The target was a DUF3800 domain-containing protein from a Pseudomonadota bacterium, possibly just one domain of it.

Target sequence: MIRNITVYLDDAGNESENVIRCGFIVTENDNGEETCHNDLIDQSEYSSLNDLVLDIAGIFKVNRRDILVNA

Starting minibinder: SFYRNNFRALVMALKNGEEIELDDIELFFDVAAQAELTEDEVRKYLKDNYGLSDSEVKEYAEHFPKKAALYERTKGKGKKLKAKKKKASQ

Here is the predicted structure of the unmutated complex.
């Protein structure tokens, strides 16, 4: 079971794009074990940060409050 | 709109004691944790800027210490992981 998620936003901005890219995410399970997930990075572009966070919450079945967006 | 550059700008503005334009209270806690606000500062901000009652502030602010602790555990890791990613791509 995943206890919390940290979302790291991508630094590679593009001035011609109005999209948000997830850089990578780190999930932490009930035992404190962390897993880095990069597969969402290559295919996911969002128009709002809220949409990104809600998708992650749905994919991993976690509460929004257990997700940290980290700049 | 809410782009990556806007998120960083919100963190810096809040860190400097400025009011920020953010409708999402849940995302406010992410910003406040990274701006390193204390729980007392968060409670005051919720009252002053979101117009919450004392009971609402109590309910929302119960979540902030957990978010702040998560940030403290991860704030150095993001730079390390990003450096690792750059190294691997070279």
């Amino acid at each position: 079971m995943i206890r919390n998620i940290t979302v790291y936003l991508d630094d590679a901005g593009n001035e011609s794009e109005n999209v948000i890219r997830c850089g990578f995410i780190v999930t932490e399970n009930d035992n404190g074990e962390e897993t880095c997930h990069n597969d969402l990075i290559d295919q996911s572009e969002y128009s709002s940060l809220n949409d990104l966070v809600l998708d992650i919450a749905g994919i991993f079945k976690v509460n929004r409050r257990d997700i940290l967006v980290n700049a | 709109s809410f782009y990556r550059n806007n998120f960083r700008a919100l963190v810096m503005a809040l860190k400097n004691g400025e009011e920020i334009e953010l409708d999402d209270i849940e995302l406010f806690f992410d910003v406040a944790a990274q701006a390193e606000l204390t729980e007392d500062e968060v409670r005051k901000y919720l009252k002053d800027n979101y117009g919450l009652s004392d009971s609402e502030v109590k309910e929302y602010a119960e979540h902030f210490p957990k978010k702040a602790a998560l940030y403290e555990r991860t704030k150095g890791k993001g730079k390390k992981l990003k450096a690792k990613k750059k190294k691997a791509s070279q």

Every structure here, and every shift in binding, came from computation and was never checked by experiment.

## Round 1

We began with two binder replacements, D24->E and L70->F. D24, in a loop, grazed the target's N50, while L70, in helix 4, rested against its N4 and L68. With this pair, the binder was predicted to hold the target just as firmly. E24 leaned on N50 and F70 additionally reached I5, but the larger side chains brought no net gain, so the starting design remained the running best.

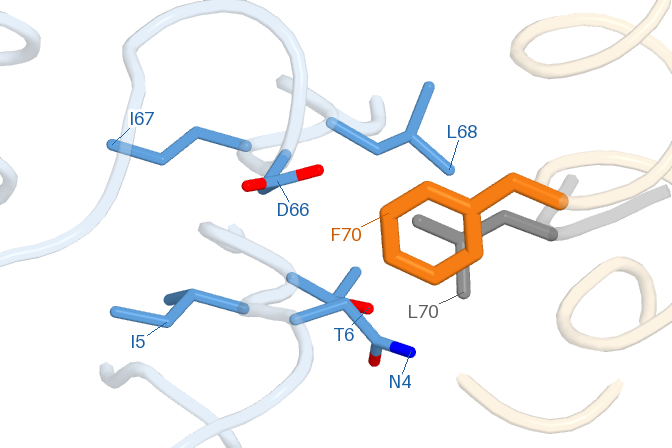
L70->F beside target N4, I5 and L68, with the old side chain gray, the new one orange and target residues blue. Only one of the repeated predictions is pictured each time, with dashes for its possible hydrogen bonds; some don't hold up in repeat predictions, and the text doesn't count them.

## Round 2

Next came Y3->F, at a binder loop residue that lay against the target's N18 and I20. The predicted affinity, set against the running best, came out even. F3 kept I20 and let go of N18, suggesting that the tyrosine hydroxyl mattered little. Y3 stayed.

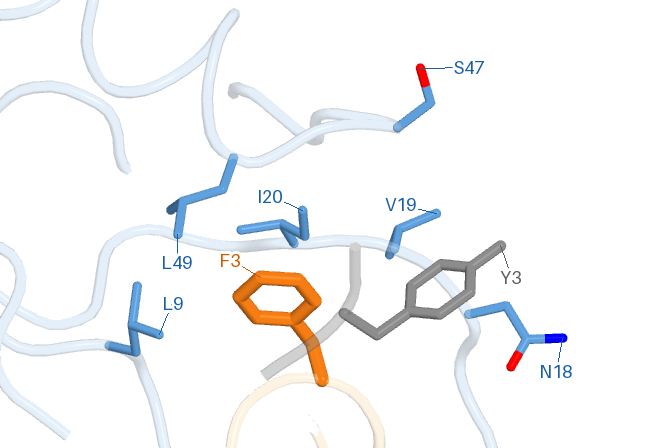
Y3->F near target N18 and I20.

## Round 3

Y3->T shrank that same loop residue, and L27->Y enlarged a helix 2 residue that sat against the target's L49. The short version: likely worse binding. Y27 added contact with target N50 and V53 and hydrogen bonds to N50 and R64, while T3 only brushed I20. Either losing one ring or accommodating the other could have been the cost, and neither was kept.

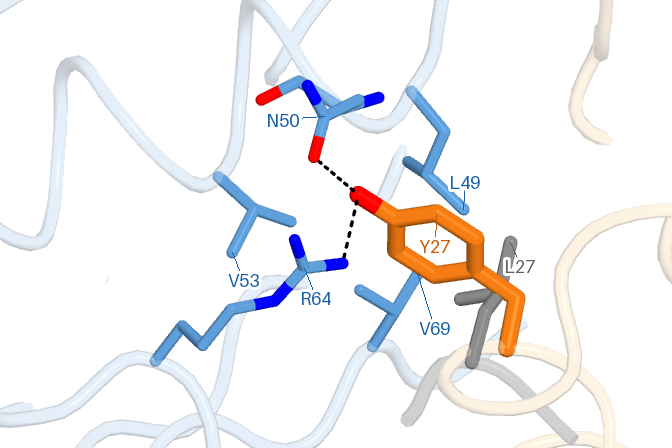
L27->Y among target L49, N50, V53 and R64.

## Round 4

Q34->N shortened a helix 2 side chain that hydrogen-bonded to the target backbone at V69 and A71 and touched N70. Given this replacement, the model expected improved binding. N34 preserved those hydrogen bonds, perhaps at a lower price, since a shorter amide has less freedom to lose on binding. This became the running best.

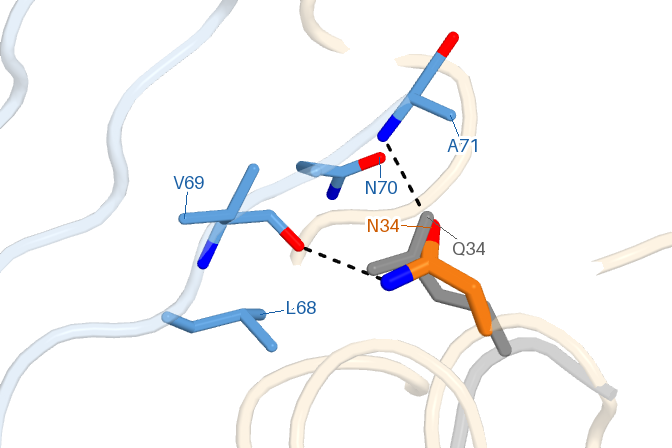
Q34->N alongside target V69, N70 and A71.

## Round 5

K67->N replaced a helix 4 lysine that hydrogen-bonded to the backbone of target I67 and lay against L68, close to the like charge of R64. K67->N in the binder: likely a far poorer binder than the running best. The variant could not be placed on the target reliably, so any explanation was tentative, but asparagine may have lacked the reach for the lysine's contacts. K67 stayed.

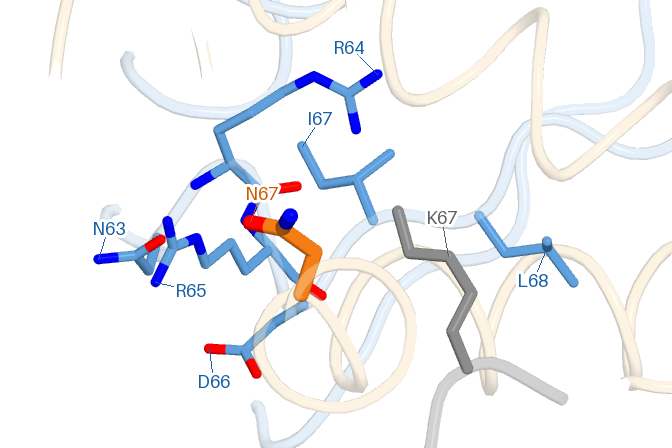
K67->N near target R64, I67 and L68, with the variant overlaid on the earlier design's pose.

## Round 6

F7->M and K85->R came together. The binder's F7, in helix 1, nestled against target L49, V69 and A71; its K85, in helix 5, touched F24 and formed a salt bridge with D42. With both replacements, the binder was predicted to hold the target more firmly.

M7 retained V69 and A71, and R85 retained F24 while trading the salt bridge for a hydrogen bond to the G23 backbone. The binder's N5 also picked up target I20, S47 and L49. Flexible methionine may have let that loop settle, though the credit could not be divided. Both were carried forward.

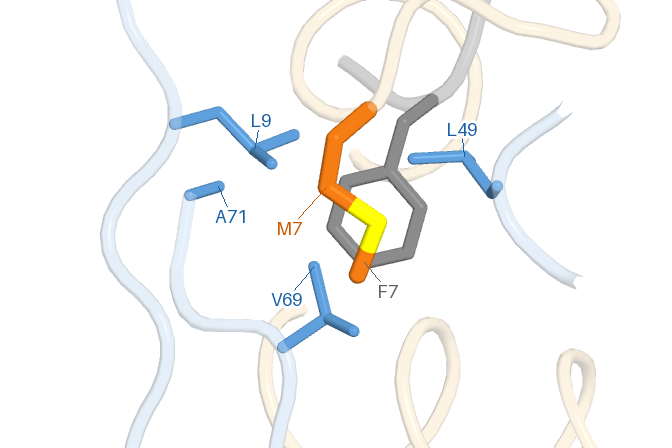
F7->M among target L9, L49, V69 and A71.

## Round 7

H63->E changed a helix 4 histidine that lay against the target's R65 and hydrogen-bonded to it. This variant's predicted affinity came out behind the running best. E63 did form a salt bridge with R65, but the binder's N5 and D30 lost hydrogen bonds to the target backbone. The charge pair apparently did not make up for the histidine, which stayed.

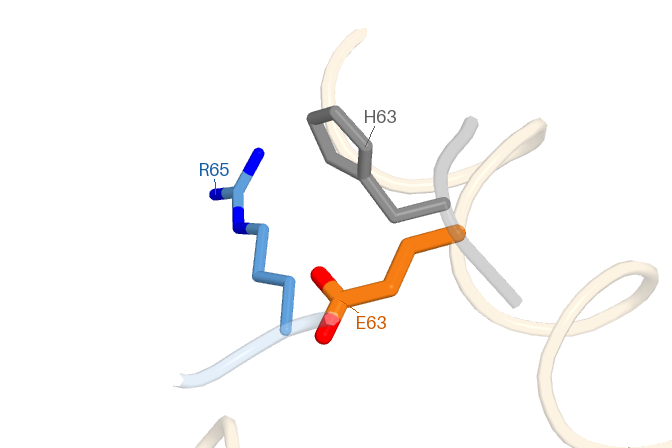
H63->E next to target R65.

## Round 8

R4->F altered a binder loop residue that had originally formed a salt bridge with target D11 but now only skimmed L49. In short, binding was likely worse. F4 found no lasting partner, and the binder's D24 and L27 lost touch with target N50. The ring may have unsettled the loop while offering nothing in return, and R4 was retained.

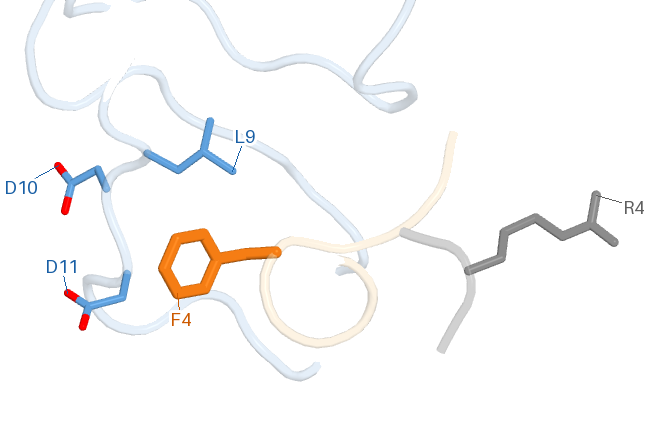
R4->F near target L9, D10 and D11, with the old binder overlaid on the new pose.

## Round 9

L70->Y returned to the helix 4 leucine resting on the target's N4 and L68. Given this replacement, the model expected binding to improve. Y70 spread across N4, I5, T6, E28 and L68 and hydrogen-bonded to both the backbone and side chain of T6.

A ring capped by a hydroxyl plausibly suited this partly polar strand surface. Phenylalanine had brought no gain in round 1, which pointed toward the hydroxyl, although that variant differed elsewhere too. Y70 joined the running best.

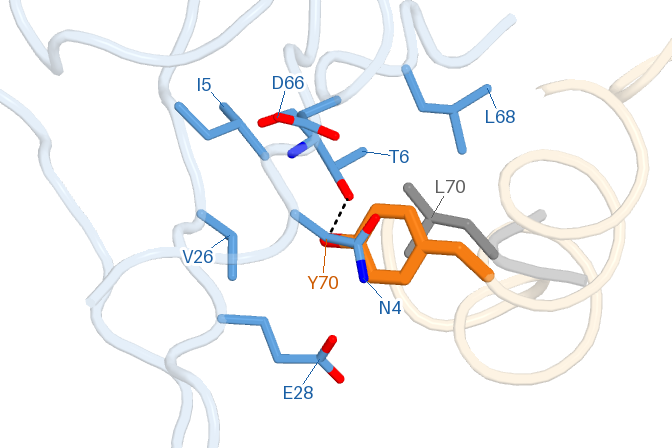
L70->Y against target N4, I5, T6, E28 and L68.

## Round 10

R4->F was now paired with R8->I. The binder's R4 skimmed target L49, and its R8, in helix 1, leaned on A71. The pair made for a likely much poorer binder than the running best. F4 reached target D11, but I8 scarcely met A71, and the binder's N5 lost I20 and S47. Swapping both arginines for hydrophobic residues may have displaced this end of the binder. Neither was kept.

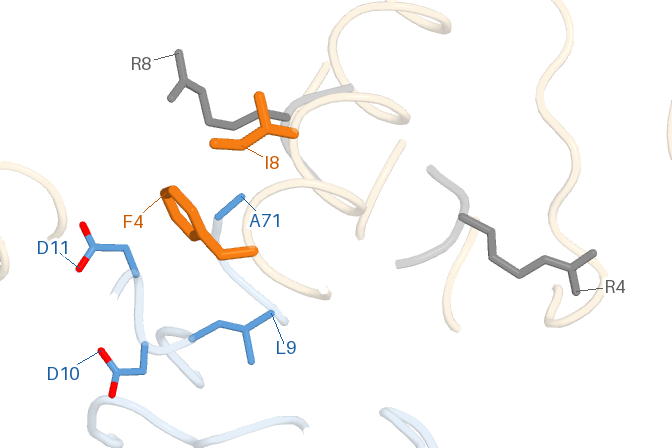
R4->F and R8->I near target D11 and A71, with the old binder overlaid on the new pose.

## Round 11

L27->F changed the binder's leucine on target L49, and E59->G removed a helix 4 side chain that grazed R65. With these, the binder was predicted to hold the target less firmly. F27 extended to N50, V53 and R64, yet the binder's N5 and M7 lost contacts. As in round 3, a ring here touched more without a net benefit, though glycine could also have weakened the helix. Both were dropped.

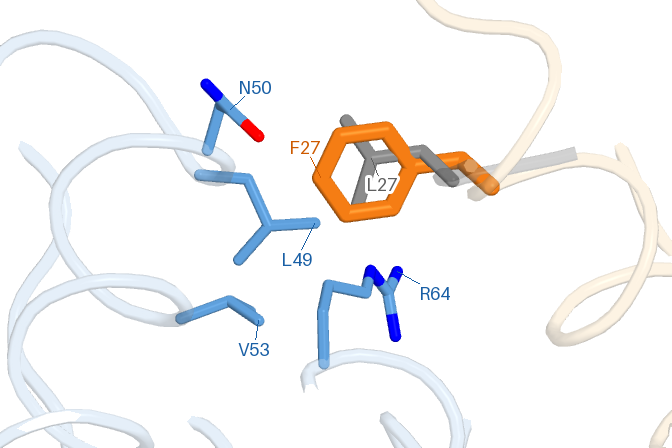
L27->F among target L49, N50, V53 and R64.

## Round 12

D23->R reversed the charge of a binder loop residue that just brushed the target's S48. Against the running best, its computed affinity fell behind. R23 made no stable contact, and the neighboring D24 lost target N50. The contacts explained little beyond that, and D23 stayed.

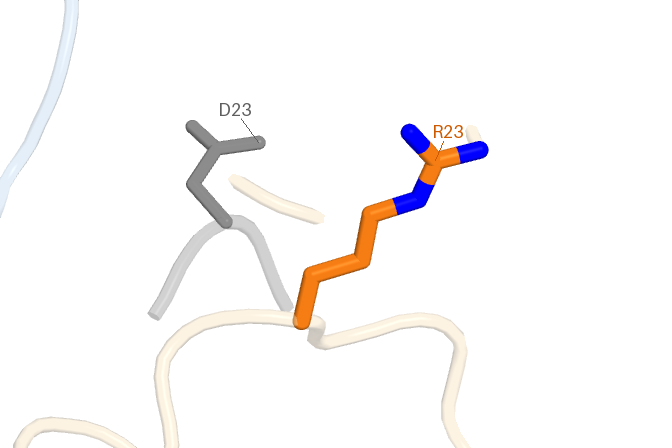
D23->R, with the old binder overlaid on the new pose and no target residue close enough to draw.

## Round 13

K67->Q revisited the binder's lysine on target I67 and L68, near R64. The short version: likely far worse binding. Q67 kept the hydrogen bond to the I67 backbone but lost L68. That bond alone was evidently insufficient, and relieving the like-charge pairing did not rescue it. The lysine remained.

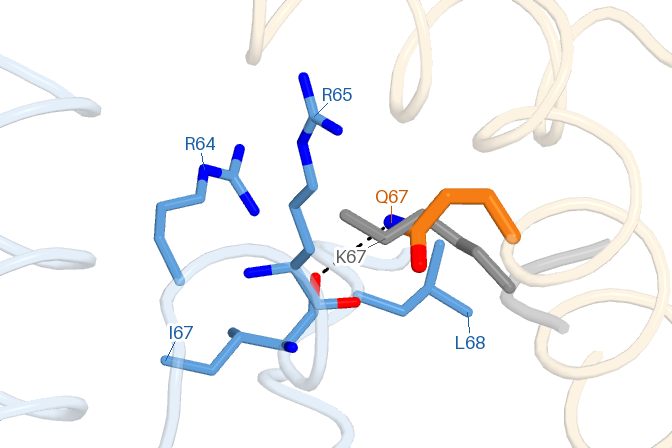
K67->Q near target R64, I67 and L68.

## Round 14

H63->E was tried on the updated running best, where the binder's histidine simply rested against target R65. The model expected diminished binding. E63 touched R65, this time without a salt bridge. Both attempts suggested that the histidine ring suited this arginine better than a carboxylate did, so H63 stayed.

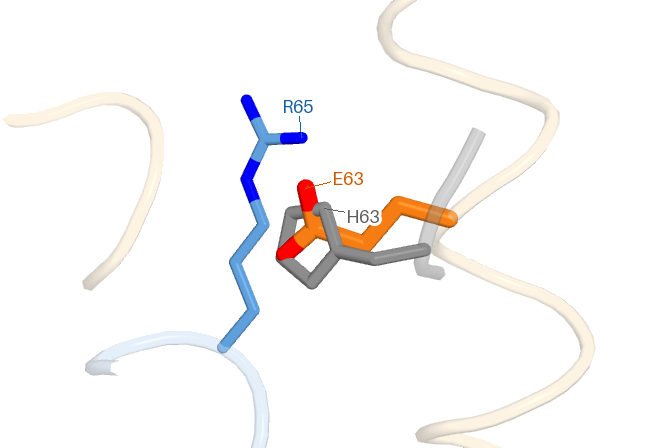
H63->E beside target R65.

## Round 15

R4->V and L81->V changed the binder's loop arginine near target L49 and its helix 5 leucine on F24. Together they gave a likely far poorer binder than the running best. Neither valine held a contact, and the binder's N5 again lost target I20 and S47. Valine is short and less suited to helices than leucine, but the blame could not be assigned to one position. Both were discarded.

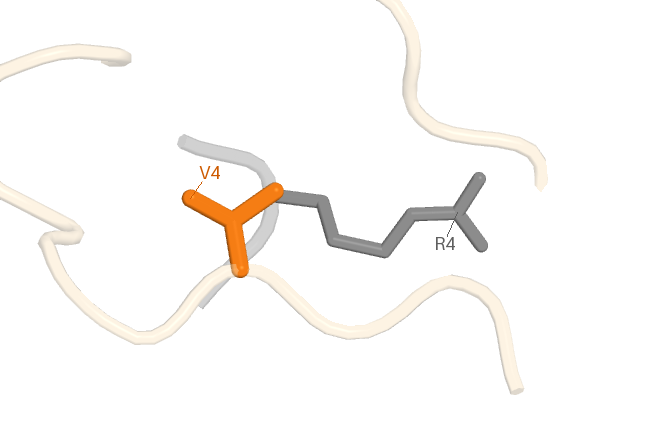
R4->V, with no target residue close enough to draw.

## Round 16

K67->L put a purely hydrophobic side chain where the binder's lysine met target I67 and L68. With it, the binder was predicted to hold the target far less firmly. No trustworthy arrangement of the complex emerged. Leucine's side chain cannot hydrogen-bond, so with round 13 this suggested that the site needed both a long nonpolar stem and a polar tip. K67 stayed.

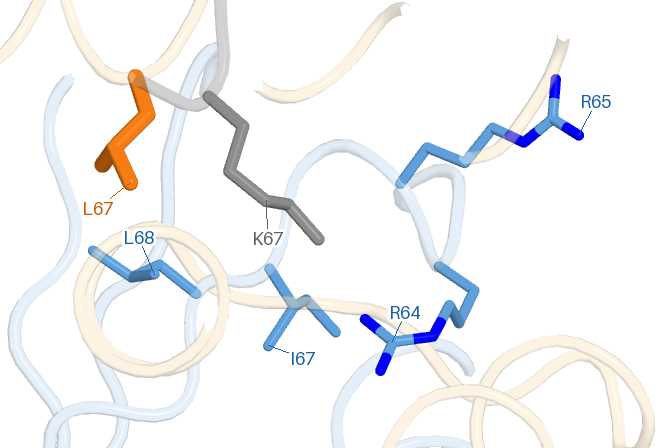
K67->L near target R64, I67 and L68, with the variant overlaid on the earlier design's pose.

## Round 17

N5->I accompanied L81->V. The binder's N5, in a loop, touched target I20 and hydrogen-bonded to the S47 backbone, while its L81 lay on F24. The predicted affinity came out far behind the running best. V81 still reached F24, but the new isoleucine lost the hydrogen bond and only grazed I20. The loop may have lost an anchor, although L81->V had featured in round 15 too. Neither was kept.

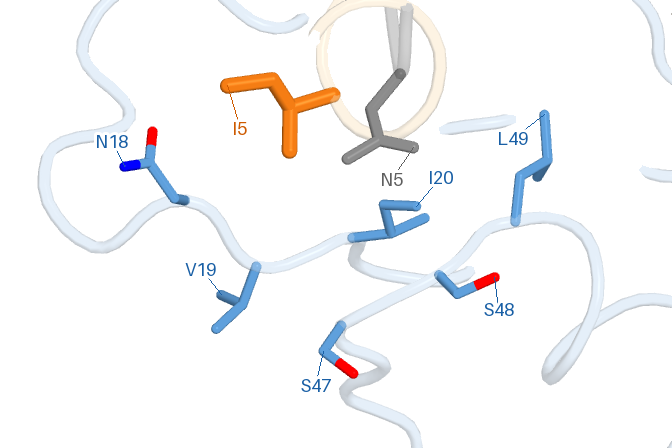
N5->I near target I20, S47 and L49.

## Round 18

K67->T came with K82->R. The binder's K67 engaged target I67 and L68, and its K82, in helix 5, formed a salt bridge with D11 and touched F24. In brief, binding was likely far worse. The model could not settle on a dependable complex. Earlier rounds made the loss of K67 the chief suspect, leaving R82's effect unknown. Both lysines stayed.

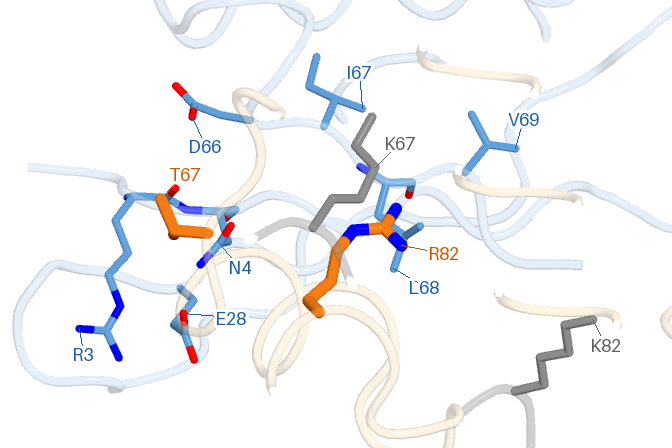
K67->T and K82->R, with target residues including E28, I67 and L68 and the variant overlaid on the earlier design's pose.

## Round 19

Y70->M replaced the binder's tyrosine that spanned target N4, I5, T6, E28 and L68 and hydrogen-bonded to T6. Given this replacement, the model expected diminished binding. M70 touched N4, D66 and L68 but gave up the T6 hydrogen bonds, which again suggested that hydrophobic contact alone served this site less well. Y70 was retained.

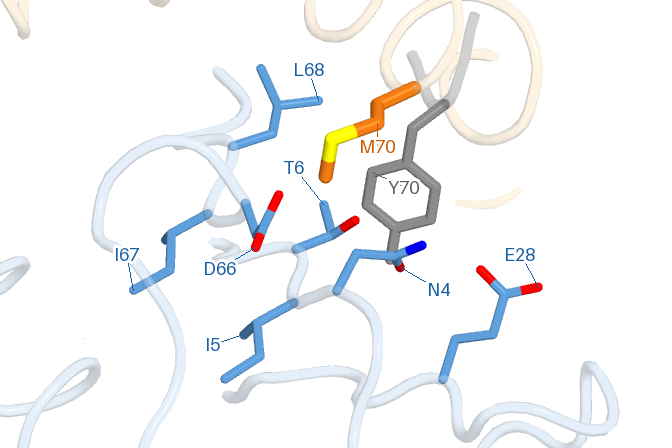
Y70->M among target N4, T6, D66 and L68.

## The overall best

The best design came from round 9 and carried F7->M, Q34->N, L70->Y and K85->R. It was predicted to bind far better than the start, with a confidently modelled interface.

Final sequence: SFYRNNMRALVMALKNGEEIELDDIELFFDVAANAELTEDEVRKYLKDNYGLSDSEVKEYAEHFPKKAAYYERTKGKGKKLKAKRKKASQ

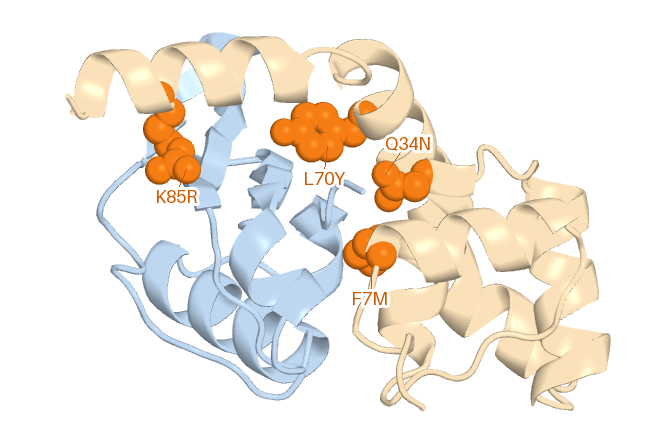
The whole final complex, with the target pale blue, the binder pale orange and side chains that differ from the start as orange spheres.

So what did this target want? Above all, the predictions favored a binder that engaged its stretch from I67 to A71, with lysine at binder position 67 and the short amide of asparagine at 34, both hydrogen-bonding to target backbone. At binder position 70 they favored tyrosine, covering the strand surface and hydrogen-bonding to target T6.

Around that core, they favored hydrophobic binder residues M7 and L27 on target L49, L81 and R85 on F24, H63 against R65, and a polar N5 at the S47 backbone, though only H63 among these was tested alone. Salt bridges from binder E26, D30, K66, R73, K77 and K82 completed the modelled interface, with their individual worth untested.

The predictions argued against replacing the binder's K67, despite its like-charged neighbor, and against glutamate at 63, arginine at 23 or hydrophobic residues at 4. With less certainty, because those replacements came in pairs, they also disfavored aromatic rings at 27, isoleucine at 5 or 8, and valine at 81.